Our target is the bacterial major cold shock protein CspA: MKRGEVKIFDNKKGFGFITCEGEDLFVHYSDIDKDGFKALYPKQIVEFDRIDAPRGPQAINVKIVE

Our starting nanobody, numbered sequentially rather than by an antibody scheme, is: EVQLVESGGGVVQPGGSLRLSCVASRITSDLGLMAWYRQTPGNQRDWLATIYGDDIINYADSVKGRFTVSRDNAKNTVYLQMNSLRPEDTALYYCRDLDDDYWGQGTLVTVSS

Co-folded model of the target and the binder:
Amino acid sequence: MKRGEVKIFDNKKGFGFITCEGEDLFVHYSDIDKDGFKALYPKQIVEFDRIDAPRGPQAINVKIVE
Amino acid sequence: EVQLVESGGGVVQPGGSLRLSCVASRITSDLGLMAWYRQTPGNQRDWLATIYGDDIINYADSVKGRFTVSRDNAKNTVYLQMNSLRPEDTALYYCRDLDDDYWGQGTLVTVSS
């Protein structure tokens, strides 16, 4: 499990990027572990698992911390 | 309807450099999430690099420090600058529009004496 900061999230396209340890990780809205509307906002702090995916490094099981 | 055309492939010696271009046509907005891949015979396409906007650029470990991706939005073009090429970089190189999931036709890079 890693901790990072939301850099950008495009609500229309349903994806964004989380910055962690100098790396920007792709996040899809379906991997956000949240009730209701699945979205992230810049500067939110999140916890997640990093995987290597066909689209490059990706964050899954993304949970907003506070 | 997005059409991607790669170019710039060819034959180079080990240690050499090439710059690949990926020109997108029939788009209605700026290029979004774009990536470069390569494929060797008998294998799946391997992710190499991703670019989104001006600020987000990621590379696979195998090419980090040797390859540089960039874009020119005025020309709807994404570039892959490949330096310090090795024989194992020999492959068919593709660009991909990750927003709409379109692939180009590929451009062949051969690194050989």

Nothing here is measured in the laboratory; every structure and binding effect is a computational prediction.

We begin with Y52->T + I56->L, both in the binder's CDR2. Y52 rests against the target's F15 and F17, and I56 against its K7, F17 and D24. The predicted affinity of this variant, set against the starting design, comes out far behind. No reliable bound arrangement emerges. Losing an aromatic ring beside those phenylalanines is a plausible cause, but we cannot separate the replacements. The start remains our working design, the one we build on until something beats it.

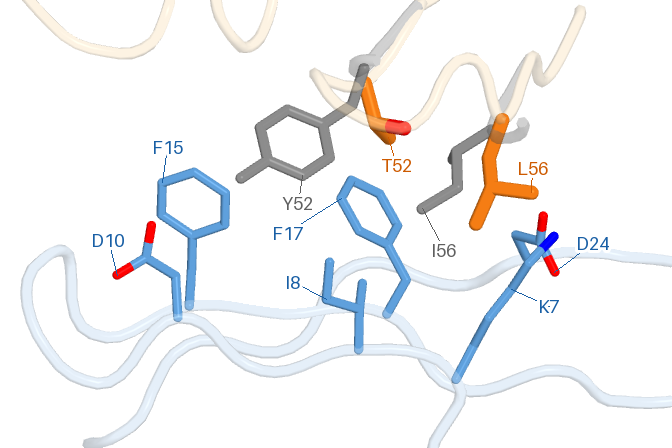
Y52->T + I56->L is overlaid on the earlier pose near target K7, F15, F17 and D24, with old side chains gray, new ones orange and target residues blue. Only one of the repeated predictions is pictured each time, with dashes for its possible hydrogen bonds; the text counts only contacts that most of the models share.

Next is G32->E in CDR1, where the glycine only grazes target K13. Predicted binding verdict: steady. The glutamate also just brushes K13, while binder L33 loses touch with target F26 and binder D55 loses its backbone hydrogen bond to target K7. A nearby opposite charge apparently does not guarantee a salt bridge, and we keep the glycine.

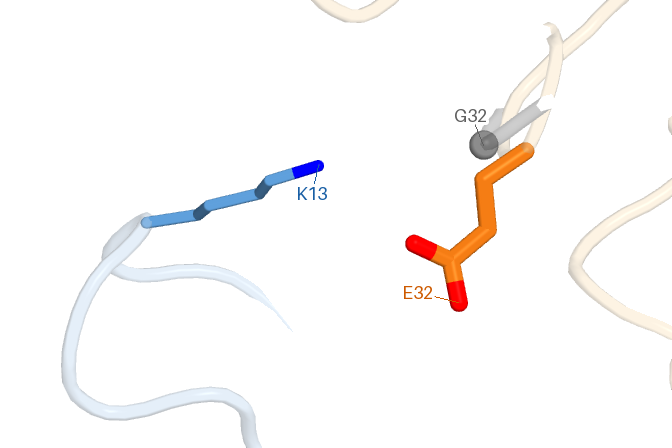
G32->E is shown with target K13.

Now consider D100->P in CDR3, at an aspartate with no lasting target contact. The computed outcome for engagement of the target is essentially no change. Proline makes no lasting contact either. Elsewhere, binder D30 gains a salt bridge to target K13 and binder D55 loses its bond to target K7, changes that may offset each other. The working design stays as it is.

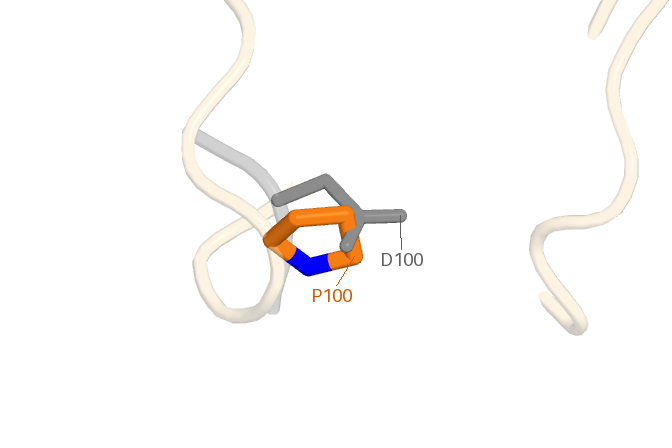
D100->P is shown with no target residue close enough to draw.

Back in CDR2, Y52->L replaces the ring lying against target F15 and F17. Set against the working design, the variant's predicted affinity comes out behind, and its placement is uncertain. Leucine is hydrophobic, but it probably cannot reproduce the broad, flat surface that tyrosine offers to other rings.

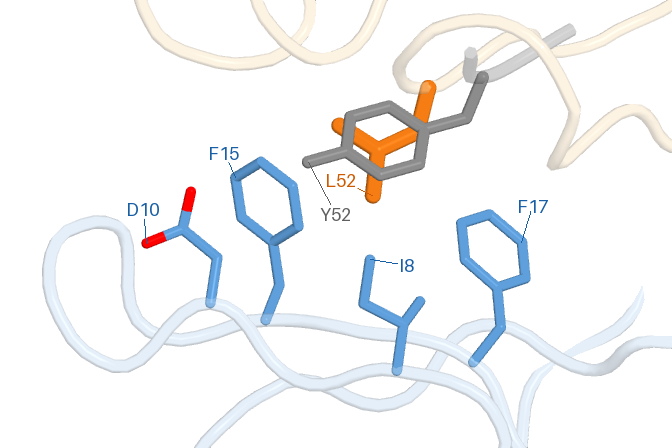
Y52->L is shown with target I8, D10, F15 and F17.

Y52->K puts a lysine at that same position, facing the target's F15 and F17. The modelled binding verdict: much worsened. We have no trustworthy structure to read, but a flexible, charged side chain would give up the ring contacts and be costly to bury against phenylalanines.

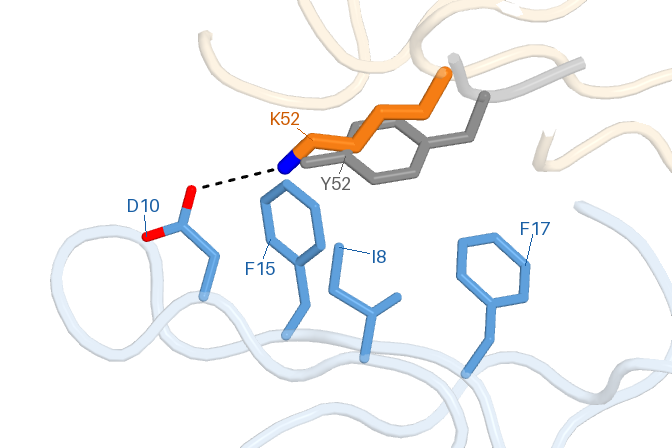
Y52->K appears beside target I8, D10, F15 and F17.

What about Y52->M, again replacing the partner of target F15 and F17? The predicted outcome for engagement is a loss, with no well-defined complex. Methionine, like leucine, costs less than lysine, which suggests that hydrophobic character meets part of the need here and aromatic shape supplies more. We keep the tyrosine.

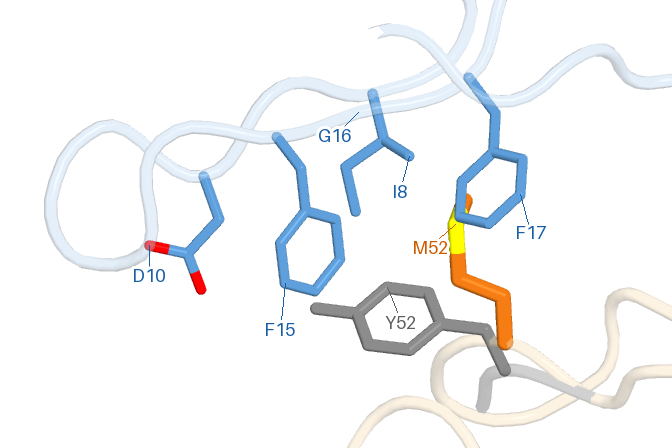
Y52->M is overlaid on the earlier pose near target I8, D10, F15 and F17.

The design G32->N + D99->M changes CDR1 and CDR3 together. Binder G32 skims target K13, while D99 lies against that lysine and forms a salt bridge with it. The variant's expected affinity falls behind the working design's, and its contacts cannot be assigned reliably. Methionine cannot make the salt bridge, a likely cost, although the asparagine may contribute.

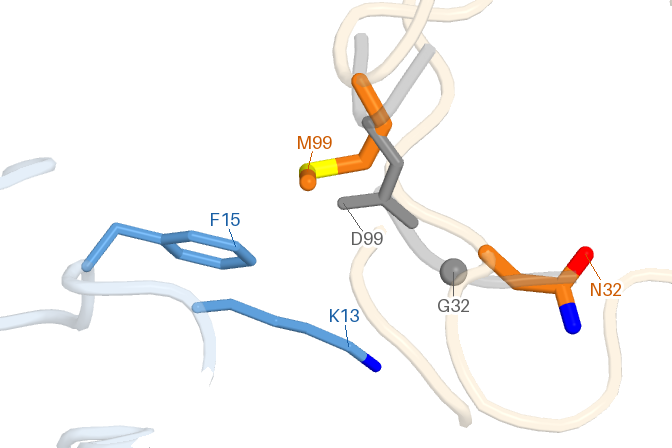
G32->N + D99->M is shown with target K13 and F15.

With D99->E, the CDR3 acid paired with target K13 grows by one methylene group. Predicted binding verdict: improved. Binder E99 keeps both the packing and the salt bridge with K13, and now also reaches target F15. The extra length seems to let it touch the aromatic patch without giving up its charge partner. This becomes the working design.

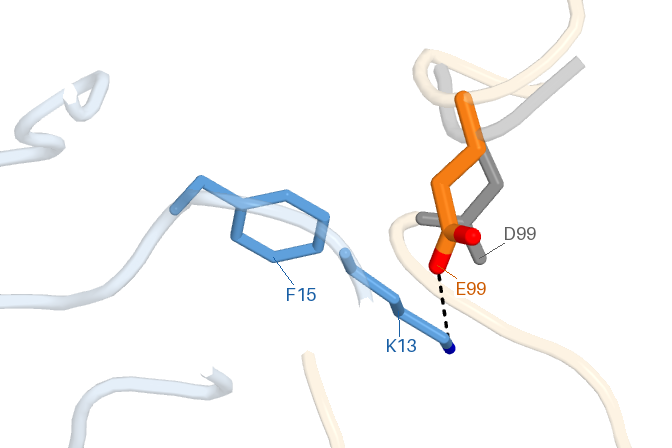
D99->E is shown with target K13 and F15.

From there we take L33->V + D101->L. L33, in CDR1, nestles against target F15, F17 and F26, while D101, in CDR3, has only glancing contact with target R55. The computed outcome for engagement is a large loss, leaving no dependable pose. Valine may be too short to reach the phenylalanines, but an acid near an arginine disappears too, so the blame is unresolved. Neither replacement is kept.

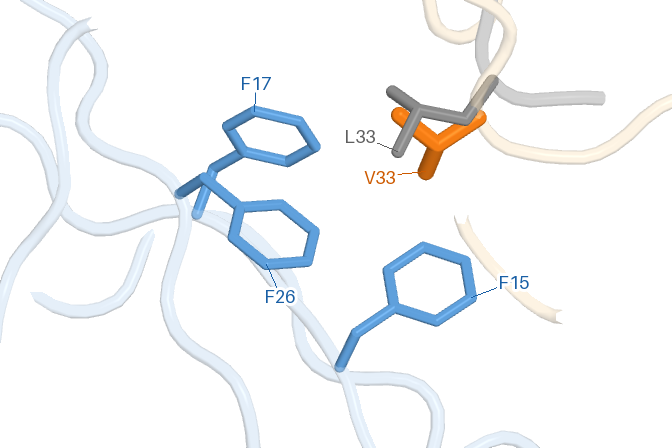
The L33->V replacement is shown with target F15, F17 and F26.

We return to G32->E, now alongside E99, in a working design whose glycine has no persistent target contact. The predicted affinity comes out about even. The glutamate only skirts target K13; binder Y52 gains contact with target I8, and binder D55 loses its bond to target K7. The position seems to tolerate the acid without making much use of it, and the glycine stays.

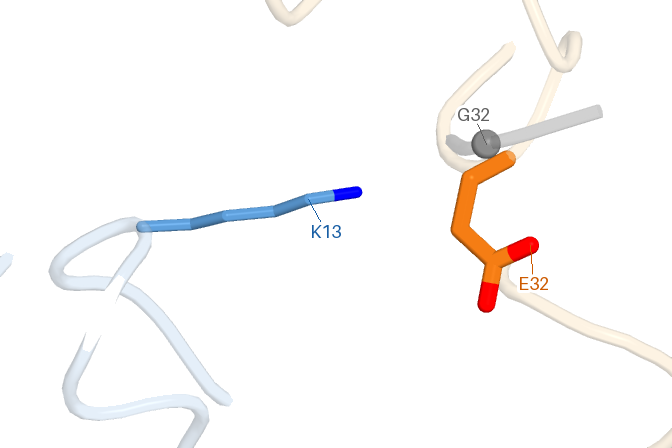
G32->E appears beside target K13.

I56->Y changes the CDR2 isoleucine that, in the working design, sits among target K7, I8, F17 and D24. The modelled binding verdict: sharply worsened. The binder can no longer be placed with confidence. Perhaps this site, suited to a compact hydrophobic side chain, cannot accommodate a long, rigid ring.

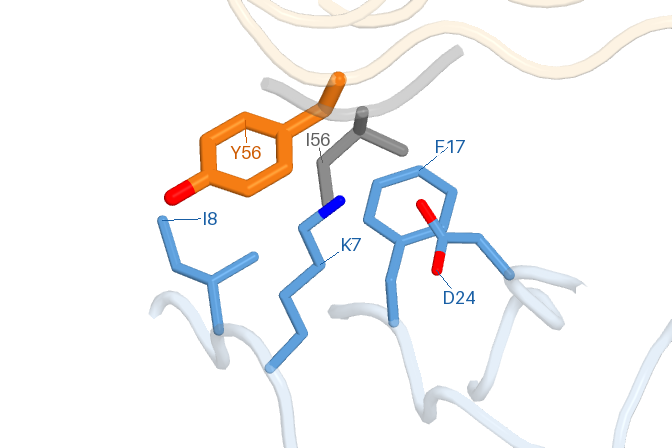
I56->Y is shown with target K7, I8, F17 and D24.

Now take I57->P + E99->D. Binder I57, in CDR2, makes no regular target contact, while E99 touches target F15 and pairs with target K13. The predicted outcome for engagement is a heavy loss, and the bound geometry is unclear. Returning to aspartate undoes an earlier gain, and proline may also distort the backbone beside binder I56, though we never see its effect alone. Both are set aside.

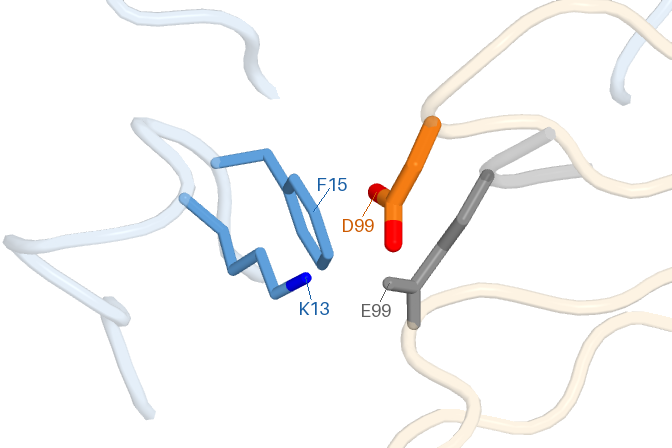
The E99->D replacement is shown with target K13 and F15.

In CDR3, L98->E replaces a leucine that leans on target R55. The variant's predicted affinity, set against the working design, comes out ahead. Binder E98 forms a salt bridge with R55 and hydrogen bonds to it through its own backbone, although binder Y37 loses its hydrogen bond to the backbone of target P54. Matching the arginine's charge appears to be worth more than nonpolar contact alone. The working design now carries E98 and E99.

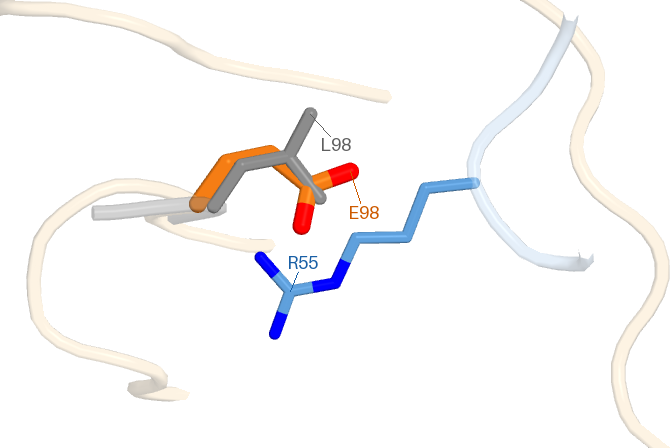
L98->E is shown with target R55.

Next comes I56->N, at the CDR2 position now touching target K7, F17 and D24. Computed binding verdict: greatly worsened, with no convincing placement. Asparagine is close to isoleucine in size but polar. Taken with the tyrosine result, this suggests that the site needs both the shape and the hydrophobicity of isoleucine, which we retain.

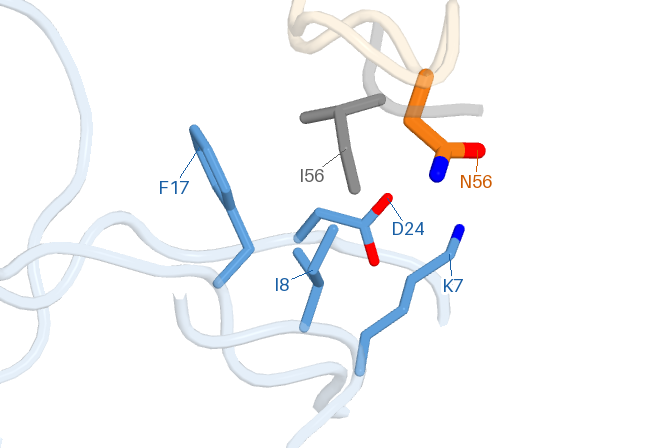
I56->N is overlaid on the earlier pose near target K7, I8, F17 and D24.

D55->N + E98->V replaces two binder acids. D55, in CDR2, bonds through its backbone to target K7, and E98 has its salt bridge and backbone hydrogen bond with target R55. The expected outcome for engagement is a loss. Binder N55 preserves the bond to K7, whereas V98 hardly reaches the arginine. That points toward the lost charge pair, without excluding a cost from the asparagine. We keep both acids.

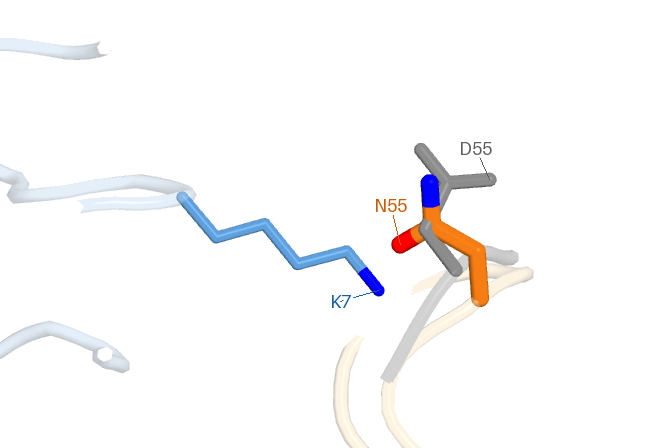
The D55->N replacement is shown with target K7.

L33->I swaps in an isomer of the CDR1 leucine that meets target F15, F17 and F26. Its predicted affinity comes out far behind the working design's, and no credible pose is found. Isoleucine, like the valine tried earlier, branches next to the backbone. Leucine branches farther out, which may be what lets it fit against these rings, and it stays.

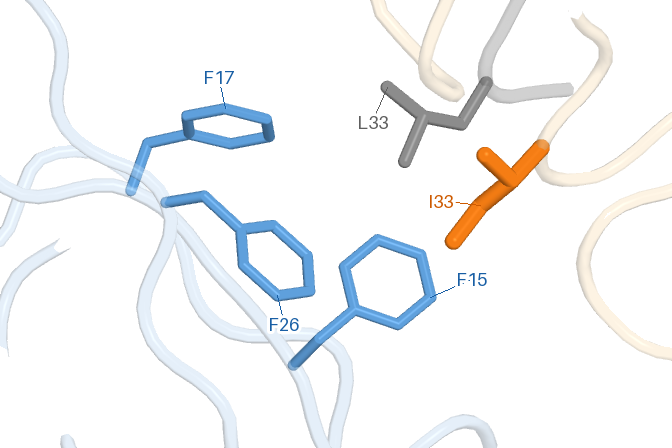
L33->I is shown with target F15, F17 and F26.

Consider Y52->D + R96->Y. Binder Y52 covers target F15 and F17, while R96, in CDR3, holds its positive charge close to that of target R55. Predicted binding verdict: much worsened, with the new contacts uncertain. An acid facing the phenylalanines probably outweighs any relief of repulsion, in line with the other replacements of Y52. We cannot judge R96->Y by itself, and neither is adopted.

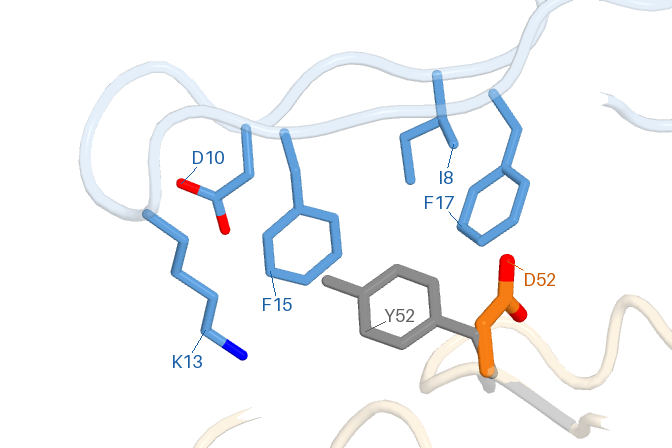
The Y52->D replacement is overlaid on the earlier pose near target D10, K13, F15 and F17.

Now we have G32->E + N58->R. Binder G32 has no stable target contact, and N58, in CDR2, touches target D24 and hydrogen bonds to its backbone. The predicted outcome for engagement is an improvement, and both replacements enter the working design. Binder R58 lies against target F17 and D24 and hydrogen bonds to the backbones of target D24, R55 and P57, while E32 merely grazes target K13.

Elsewhere, binder D30 gains a salt bridge to target K13, and binder Y52 and D55 gain contact with target I8. Binder L33 lets go of target F26, and binder D55 loses its bond to target K7. The arginine's reach is the likelier source of the gain, since G32->E alone makes little difference in earlier designs, but N58->R is never tested alone.

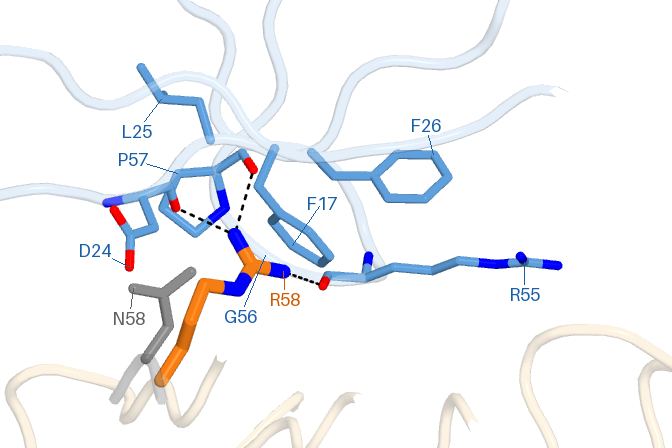
The N58->R replacement is shown among target residues including F17, D24, R55 and P57.

That gives us the best design overall, G32->E + N58->R + L98->E + D99->E, which has a confidently modelled interface and is predicted to bind far better than the start: EVQLVESGGGVVQPGGSLRLSCVASRITSDLELMAWYRQTPGNQRDWLATIYGDDIIRYADSVKGRFTVSRDNAKNTVYLQMNSLRPEDTALYYCRDEEDDYWGQGTLVTVSS

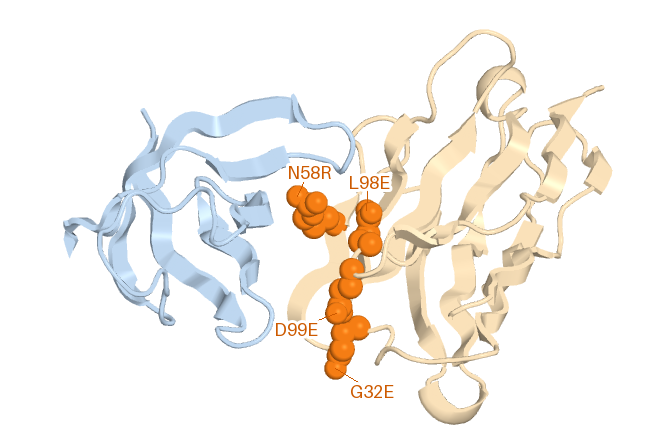
The whole final complex shows the target in pale blue and the binder in pale orange, with side chains that differ from the start as orange spheres.

So what does CspA want from a binder? The predictions favor closely fitted hydrophobic cover for its F15 and F17, with leucine at binder position 33, tyrosine at 52 and isoleucine at 56. Binder W47 lies along target R55, G56 and P57, though it is never varied. Around that center, they favor long, charged side chains that can both pack and make polar contacts: glutamate at 98 for target R55, glutamate at 99 for target K13 and F15, and probably arginine at 58 to reach the target's backbone.

Glutamate at binder position 32 and proline at 100 look tolerated but offer no clear predicted gain alone. The predictions argue against removing the ring at 52, especially for a charge, against branching near the backbone at 33, and against a bulky or polar residue at 56. Less directly, through paired replacements, they also argue against giving up the acids at 98 and 99.